Q: The target is a putative RNA-binding Zn ribbon-like protein from Actinomycetes.

Target sequence: MARFSHIAGDVALDLINTVEWRLSDEDREEDLNDFGDVMAWCLESALIHNEEAKALQVPPGEAATEHAKVLALREALYGALFTDDADAGQVITDELHQALTAATYTPAADGWRWHDRTLTPATPRHRIARSIMALLARSDLDRLHQCEDAHCGWVFLDTSRAHNRRWCVTKDCGDRNRSRAYYARQKTGK

Starting minibinder sequence: SRFLRLLKSLSPEGRKAFVAMMVLARNLEQLEEVKNILKEQSGGDSQVERIRQFFKEDFERRERQ

Predicted complex (target, then binder):
């Protein structure tokens, strides 16, 4: 029933997975084609609640700007974690500074938390930036893995006991690669 | 990546320090201020200096543009 995949084990990683077949120039697809899609993804990811989405009034020009900025932040996270993009860290840092400047650190039942001062067209992007902050501080970040399919490009936290999960689960990458290995052995008489 | 390799080399407390430095420092002056605060809390932990050097290199690279 969910429109988007939520298999990564962390919402910031699920954002990276809104690009399908990332490593294939021919098959790469964008799942977030406008700000409406960004909002839909934020709703499914519980970063924005229904009442907040109803209250937000976003002019078309601002919607286009925020859409582009969210995609840029997504690609900076991917670049920082999985490529040698030297500028990606600064993009993430600048987005964190903006998000935290727009928020207050307030008491809550179990400590302190960030609270947006107001809802603005940038609120989805700010909540994404704070989710990235949380990802980077995880104690289990060493479990971070990219699907080993040559074209998939999806990412996840490998929570398996043996630390040996090689494939994403939703796109059947494991089954396809096991099938390729089986037929390759049959072709060589193995 | 250089970014991920540093993060994975840090203890869980080191990753929190990395995030603190990322969040609190917007320029080289603030980077040194945050480094000094974190070193006082950790008693001169060598991870804090590695983290500072990582961000210093980024700031200096951008200034050369």
């Amino acid at each position: 029933m969910a429109r988007f995949s939520h298999i990564a084990g962390d919402v910031a990683l699920d954002l990276i997975n809104t690009v399908e077949w990332r490593l294939s120039d021919e098959d790469r697809e964008e799942d977030l084609n406008d700000f409406g899609d960004v909002m839909a993804w934020c709703l499914e990811s519980a970063l924005i609640h229904n009442e907040e989405a109803k209250a937000l009034q976003v002019p078309p020009g601002e919607a286009a700007t925020e859409h582009a900025k969210v995609l840029a932040l997504r690609e900076a996270l991917y670049g920082a974690l999985f490529t040698d993009d030297a500028d990606a860290g600064q993009v993430i840092t600048d987005e964190l500074h903006q998000a935290l400047t727009a928020a207050t650190y307030t008491p809550a039942a179990d400590g302190w938390r960030w609270h947006d001062r107001t809802l603005t067209p940038a609120t989805p992007r700010h909540r994404i930036a704070r989710s990235i902050m949380a990802l980077l501080a995880r104690s289990d970040l060493d479990r971070l893995h990219q699907c080993e399919d040559a074209h998939c490009g999806w990412v996840f936290l490998d929570t398996s006991r043996a630390h040996n999960r090689r494939w994403c689960v939703t796109k059947d990458c494991g089954d396809r690669n096991r099938s390729r290995a089986y037929y390759a052995r049959q072709k060589t008489g193995k | 990546s250089r970014f991920l390799r540093l993060l994975k080399s840090l203890s869980p407390e080191g990753r929190k320090a990395f995030v603190a430095m990322m969040v609190l420092a917007r320029n080289l002056e603030q980077l040194e201020e945050v480094k000094n605060i974190l070193k006082e809390q950790s008693g001169g932990d060598s991870q804090v200096e590695r983290i500072r050097q990582f961000f210093k290199e980024d700031f200096e690279r951008r200034e050369r543009q």

A: Every structure and binding effect here is a computational prediction rather than a measurement.

Q: Does Arg61→Tyr weaken or strengthen the starting binder's grip?

A: It is predicted to weaken it greatly. The binder's Arg61, in helix 4, rests against target Ala86, whereas the mutant has no reliable placement. A rigid, neutral ring may suit this acidic target loop poorly.

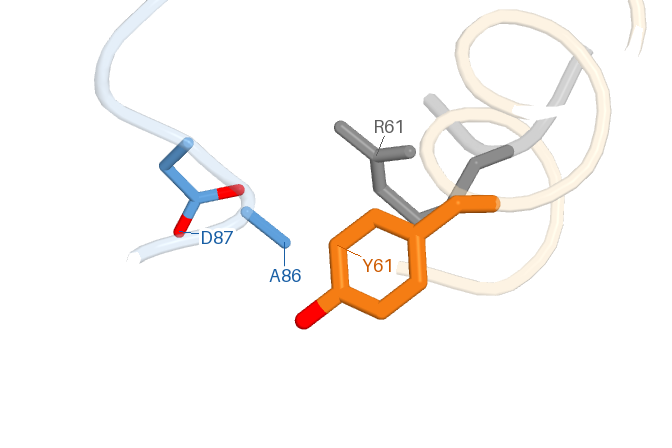
Arg61→Tyr near Ala86 and Asp87, with the old side chain gray, the new one orange and target residues blue. In every panel, a dashed line is a polar contact in that particular model; a bond that most other predictions lack is treated as absent in the text.

Q: How does Leu7→Ala affect recognition of the target?

A: Predicted recognition suffers badly. Leu7, in the binder's first helix, packs against target Leu141, which alanine hardly reaches. Binder Ser1 gains contact with target Thr83, but that apparently cannot replace the hydrophobic packing.

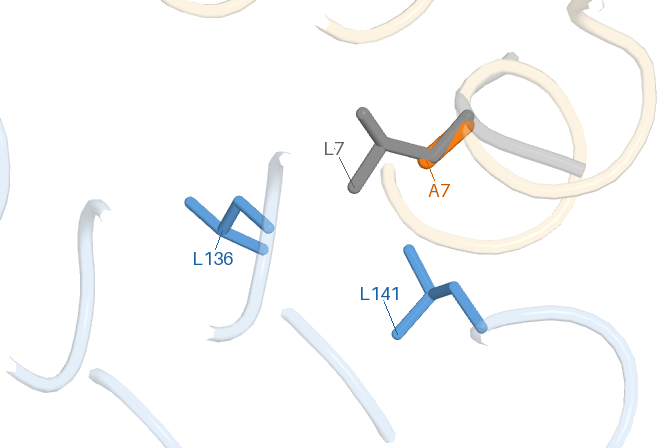
Leu7→Ala with target Leu136 and Leu141.

Q: Does the Glu33→Gln mutant retain less affinity than the current lead?

A: Yes, far less is predicted, and its position on the target becomes uncertain. Glu33, in binder helix 3, has no stable target contact, so the interface does not explain the loss.

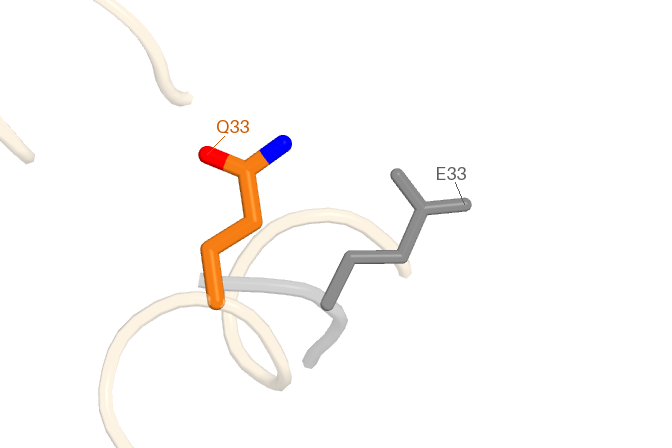
Glu33→Gln overlaid on the earlier pose, with no target residue nearby.

Q: Do Val19→Leu, Ala25→Trp and Arg26→Met together bring stronger binding?

A: No, modelled binding weakens sharply, with no dependable pose. Val19, in binder helix 2, sits against target Met133, Leu136 and Ala137. In the following loop, Ala25 grazes target His97 and Arg26 leans on it. Added bulk may crowd these sites, but the substitutions cannot be judged separately.

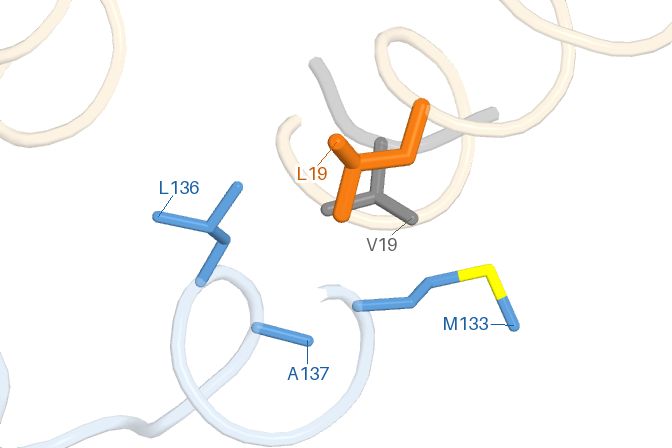
Val19→Leu with target Met133, Leu136 and Ala137.

Q: How does Arg61→Phe rank against the current lead?

A: Far below it in predicted binding. As with tyrosine, the contact with target Ala86 gives way to an uncertain pose. Both rings remove a flexible, positive side chain, which may be what this site prefers.

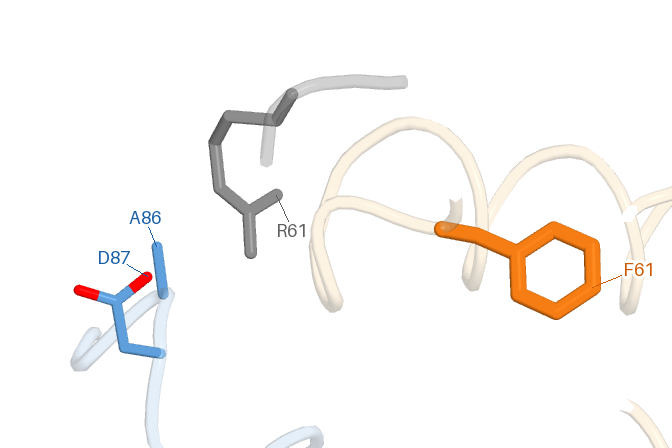
Arg61→Phe overlaid on the earlier pose, near target Ala86 and Asp87.

Q: What does Ala25→Pro do to the bound state?

A: It is predicted to destabilise it severely, leaving no convincing arrangement. Binder Ala25 only brushes target His97, so the likelier cause is proline constraining the backbone just after helix 2.

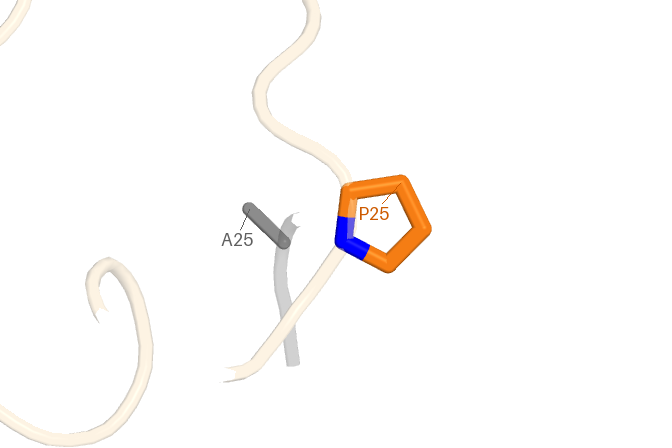
Ala25→Pro, with no target residue close enough to draw.

Q: Does Phe3→Met loosen or tighten the grip?

A: It tightens the predicted grip. Phe3, in binder helix 1, touches target Ala80, Leu81, Gly89 and Leu136. Methionine keeps only Ala80, while binder Ser1 now packs against target Leu81. A slimmer, flexible chain may let the helix end settle better despite touching less. This mutant becomes the current lead.

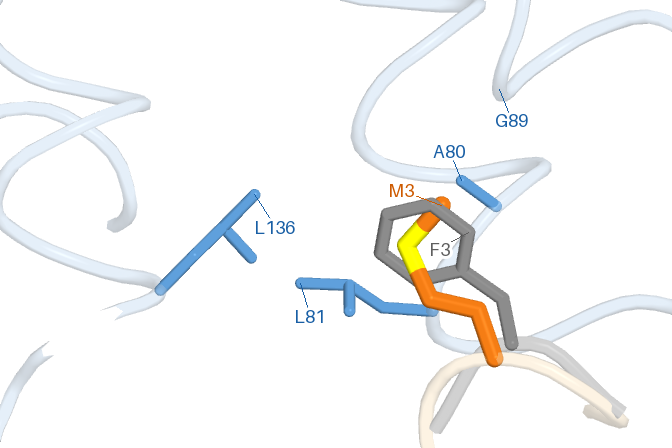
Phe3→Met with target Ala80, Leu81, Gly89 and Leu136.

Q: What is the effect of Ser46→Pro on recognition?

A: Predicted recognition looks essentially the same. Neither residue holds a target contact from this spot in binder helix 4. Binder Leu4 picks up target Phe82 without evident benefit, and the substitution is not kept.

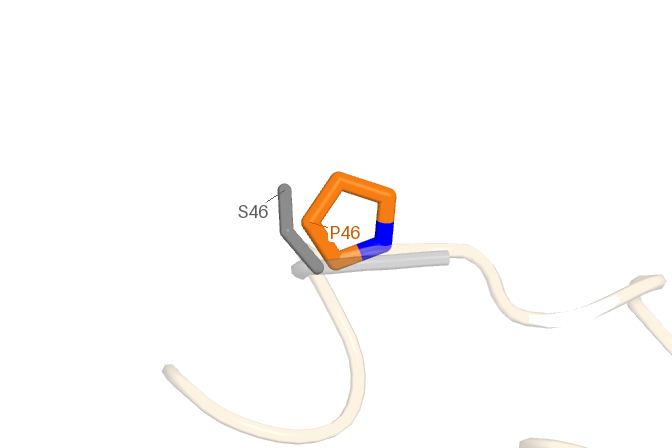
Ser46→Pro, with no target residue within drawing range.

Q: Does Lys16→Glu leave less affinity than the current lead has?

A: Yes, the expected affinity is lower. Neither side chain, in binder helix 2, steadily touches the target. Charge reversal might be unfavourable near the target's acidic residues, but no contact demonstrates that.

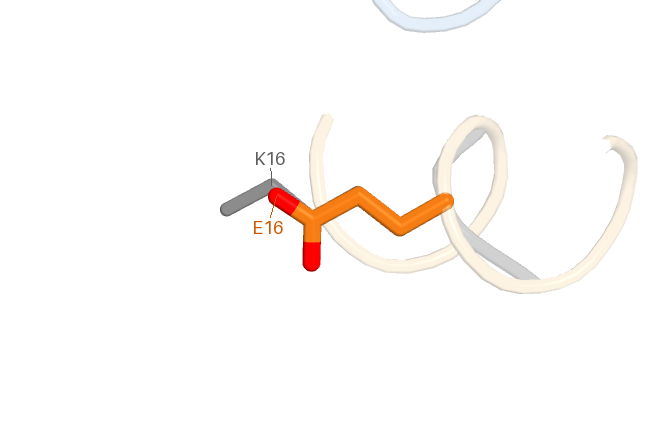
Lys16→Glu, with no target residue nearby.

Q: Does combining Leu4→Ile, Leu7→Ile and Val19→Trp strengthen binding?

A: No, predicted binding is much weaker and the pose unresolved. In the current lead, Leu4 meets target Leu81 and Leu144, Leu7 meets Leu141, and Val19 meets the patch around Leu136. Tryptophan could be too large, or isoleucine's branching could disturb helix 1; this mutant cannot distinguish them.

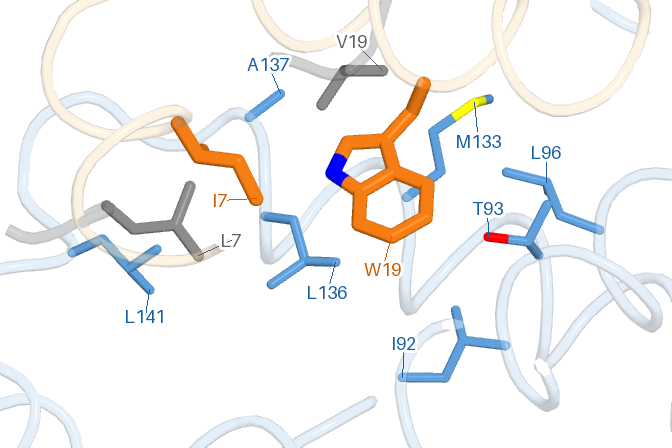
Val19→Trp and Leu7→Ile, with target residues including Met133, Leu136, Ala137 and Leu141.

Q: Where does a mutant with Ser1→Leu, Pro12→Lys and Arg15→Lys rank?

A: Below the current lead in modelled binding. At the binder's tip, Ser1 hydrogen-bonds to the backbone of target Ala80 and Leu81; leucine instead contacts Phe82 and forms a backbone hydrogen bond with Thr83. In helix 2, Lys12 preserves proline's contact with target Ser139. Lys15 still lies against target Ala137 and Leu141 but loses arginine's hydrogen bonds to the Arg138 and Ser139 backbone. Those lost bonds are a plausible cause, though none is tested alone.

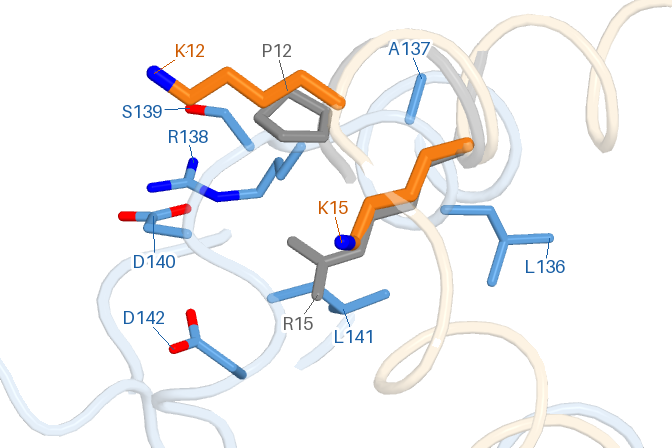
Arg15→Lys and Pro12→Lys beside the target stretch from Leu136 to Asp142.

Q: How does Gln47→Asp affect the bound state?

A: Its computed stability is about unchanged. This position in binder helix 4 stays off the interface. Binder Ser1 gains contact with target Phe82, while binder Met22 loses its backbone hydrogen bond to target His97. The current lead stays.

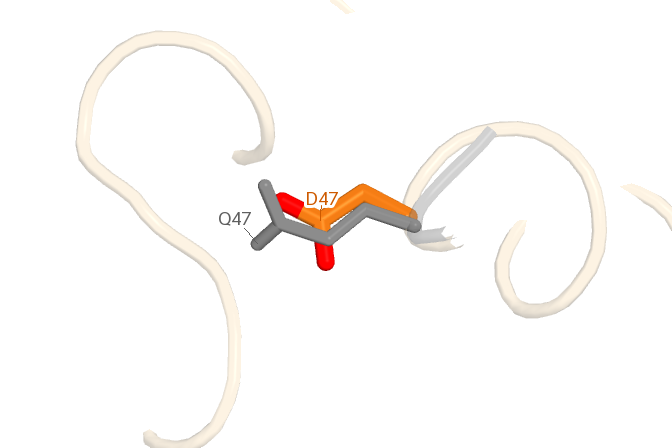
Gln47→Asp, with no target residue close enough to show.

Q: Do Phe18→Val, Val23→Phe and Arg61→Lys weaken or strengthen the grip?

A: They greatly weaken the predicted grip, and no clear pose emerges. In binder helix 2, Phe18 skims target Leu136, while Val23 fits against Leu96 and Leu100. In the current lead, Arg61 also hydrogen-bonds to target Ala86's backbone and forms a salt bridge with Asp87. Lysine keeps the charge but may miss that geometry, and the other swaps could upset packing. The blame cannot be divided.

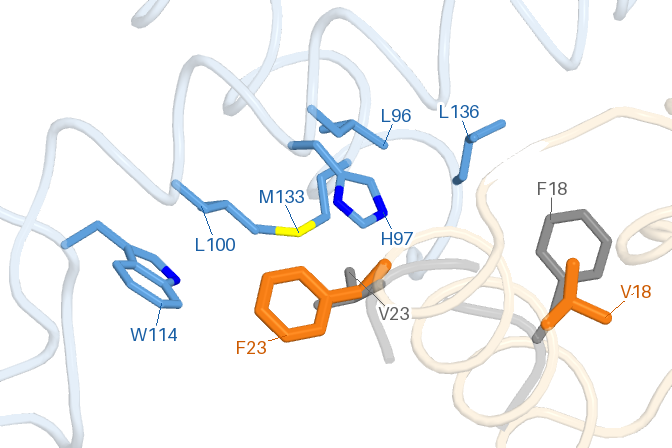
Val23→Phe and Phe18→Val, with target residues including Leu96, His97, Leu100 and Leu136.

Q: What happens to recognition with Arg15→Gln, Met22→Pro and Arg26→Tyr?

A: It suffers heavily in the prediction, which finds no trustworthy placement. The substitutions replace Arg15, which bonds to the target backbone; Met22, which lies against target Thr93 and Leu136; and Arg26, which rests on target His97. Proline could also break binder helix 2, but any of them might contribute.

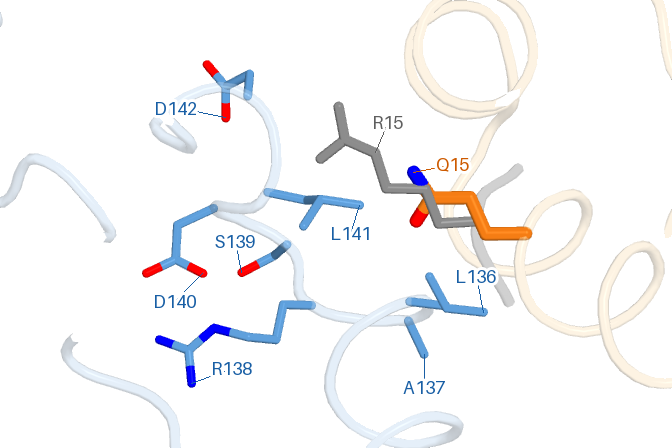
Arg15→Gln overlaid on the earlier pose, beside target Leu136 through Asp142.

Q: Does the Val19→Met mutant retain less affinity?

A: Yes, much less is predicted. Methionine still touches target Met133, Leu136 and Ala137, but other contacts go: binder Lys8's hydrogen bond to target Leu144's backbone, Pro12's packing on target Ser139, and Arg15's on target Ala137. A new salt bridge from binder Arg62 to target Asp94 does not compensate. The longer side chain probably nudges the binder out of its seat.

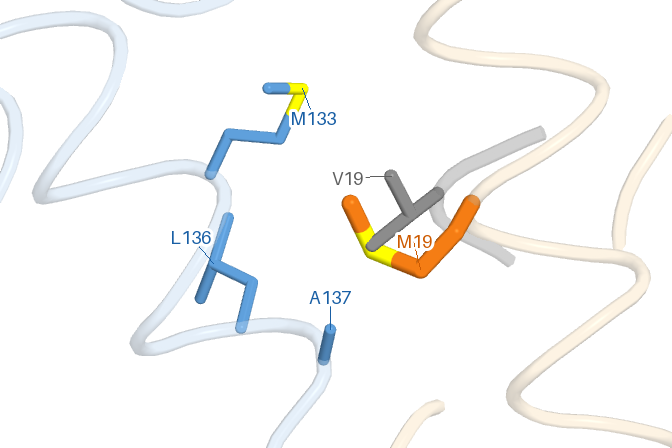
Val19→Met with target Met133, Leu136 and Ala137.

Q: Do Ala17→Tyr, Arg52→Tyr and Glu63→Ala bring stronger binding?

A: Yes, stronger binding is predicted. Position 17 is in binder helix 2 and the others are in helix 4, and none steadily touches the target before or after. Contacts therefore do not explain the gain, which might come through the binder's own fold. All three carry forward together into the current lead.

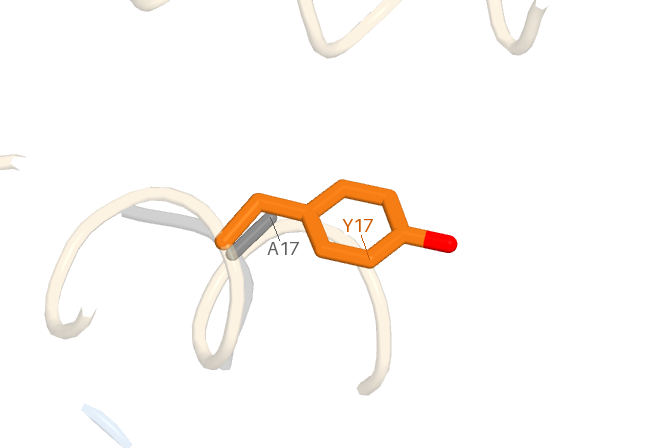
Ala17→Tyr, with no target residue in range.

Q: How does the mutant with Val19→Ile, Arg26→Asn and Arg62→Gln rank?

A: Far below the current lead in predicted binding. Ile19 keeps target Met133 and Leu136 but loses Ala137. Asn26 hydrogen-bonds to target His97 where arginine packed, and Gln62, in helix 4, retains both packing and hydrogen bonding with target Gln90. Binder Arg15 also loses target Ala137, and binder Met22 loses target Leu96. This resembles the displacement suspected with Met19, though removing two positive charges could also matter.

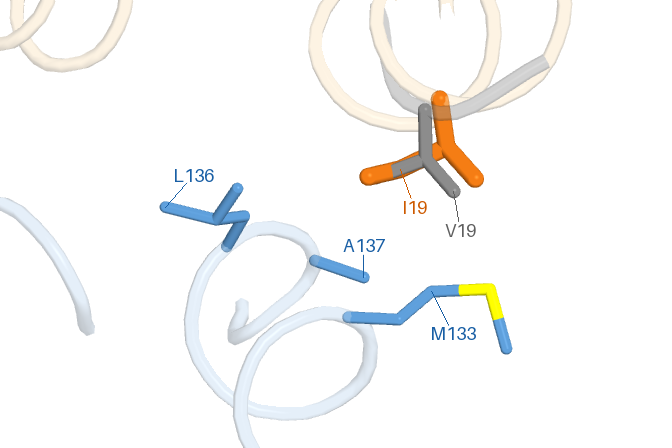
Val19→Ile with target Met133, Leu136 and Ala137.

Q: Which design is best overall?

A: The one carrying Phe3→Met, Ala17→Tyr, Arg52→Tyr and Glu63→Ala. Its predicted binding is far better than the starting design's, with a confidently modelled interface.

Final sequence: SRMLRLLKSLSPEGRKYFVAMMVLARNLEQLEEVKNILKEQSGGDSQVERIYQFFKEDFERRARQ

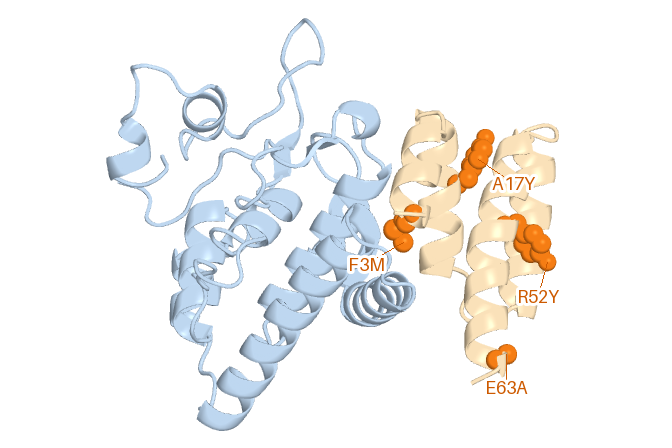
The final complex, with the target pale blue, the binder pale orange and side chains that differ from the start as orange spheres.

Q: What does this target want from a binder?

A: The predictions favour closely fitted hydrophobic side chains: binder Leu7 on target Leu141, a compact Val19 on Met133, Leu136 and Ala137, and methionine rather than phenylalanine at position 3, beside Ala80. Binder Leu4, Met22 and Val23 extend that surface, though none is tested alone.

Around it, the favoured design keeps polar anchors: Ser1 bonding to the target backbone at Ala80 and Leu81, Lys8 at Leu144, and Arg15 at Arg138 and Ser139. Binder Arg61 pairs with target Asp87, Arg62 with Gln90, and Arg26 rests on His97.

The predictions argue against enlarging binder position 19, shrinking position 7 to alanine, and placing aromatic rings at 61 or proline at 25. They also disfavour Lys16→Glu and Glu33→Gln, so a residue without target contacts is not automatically free to change.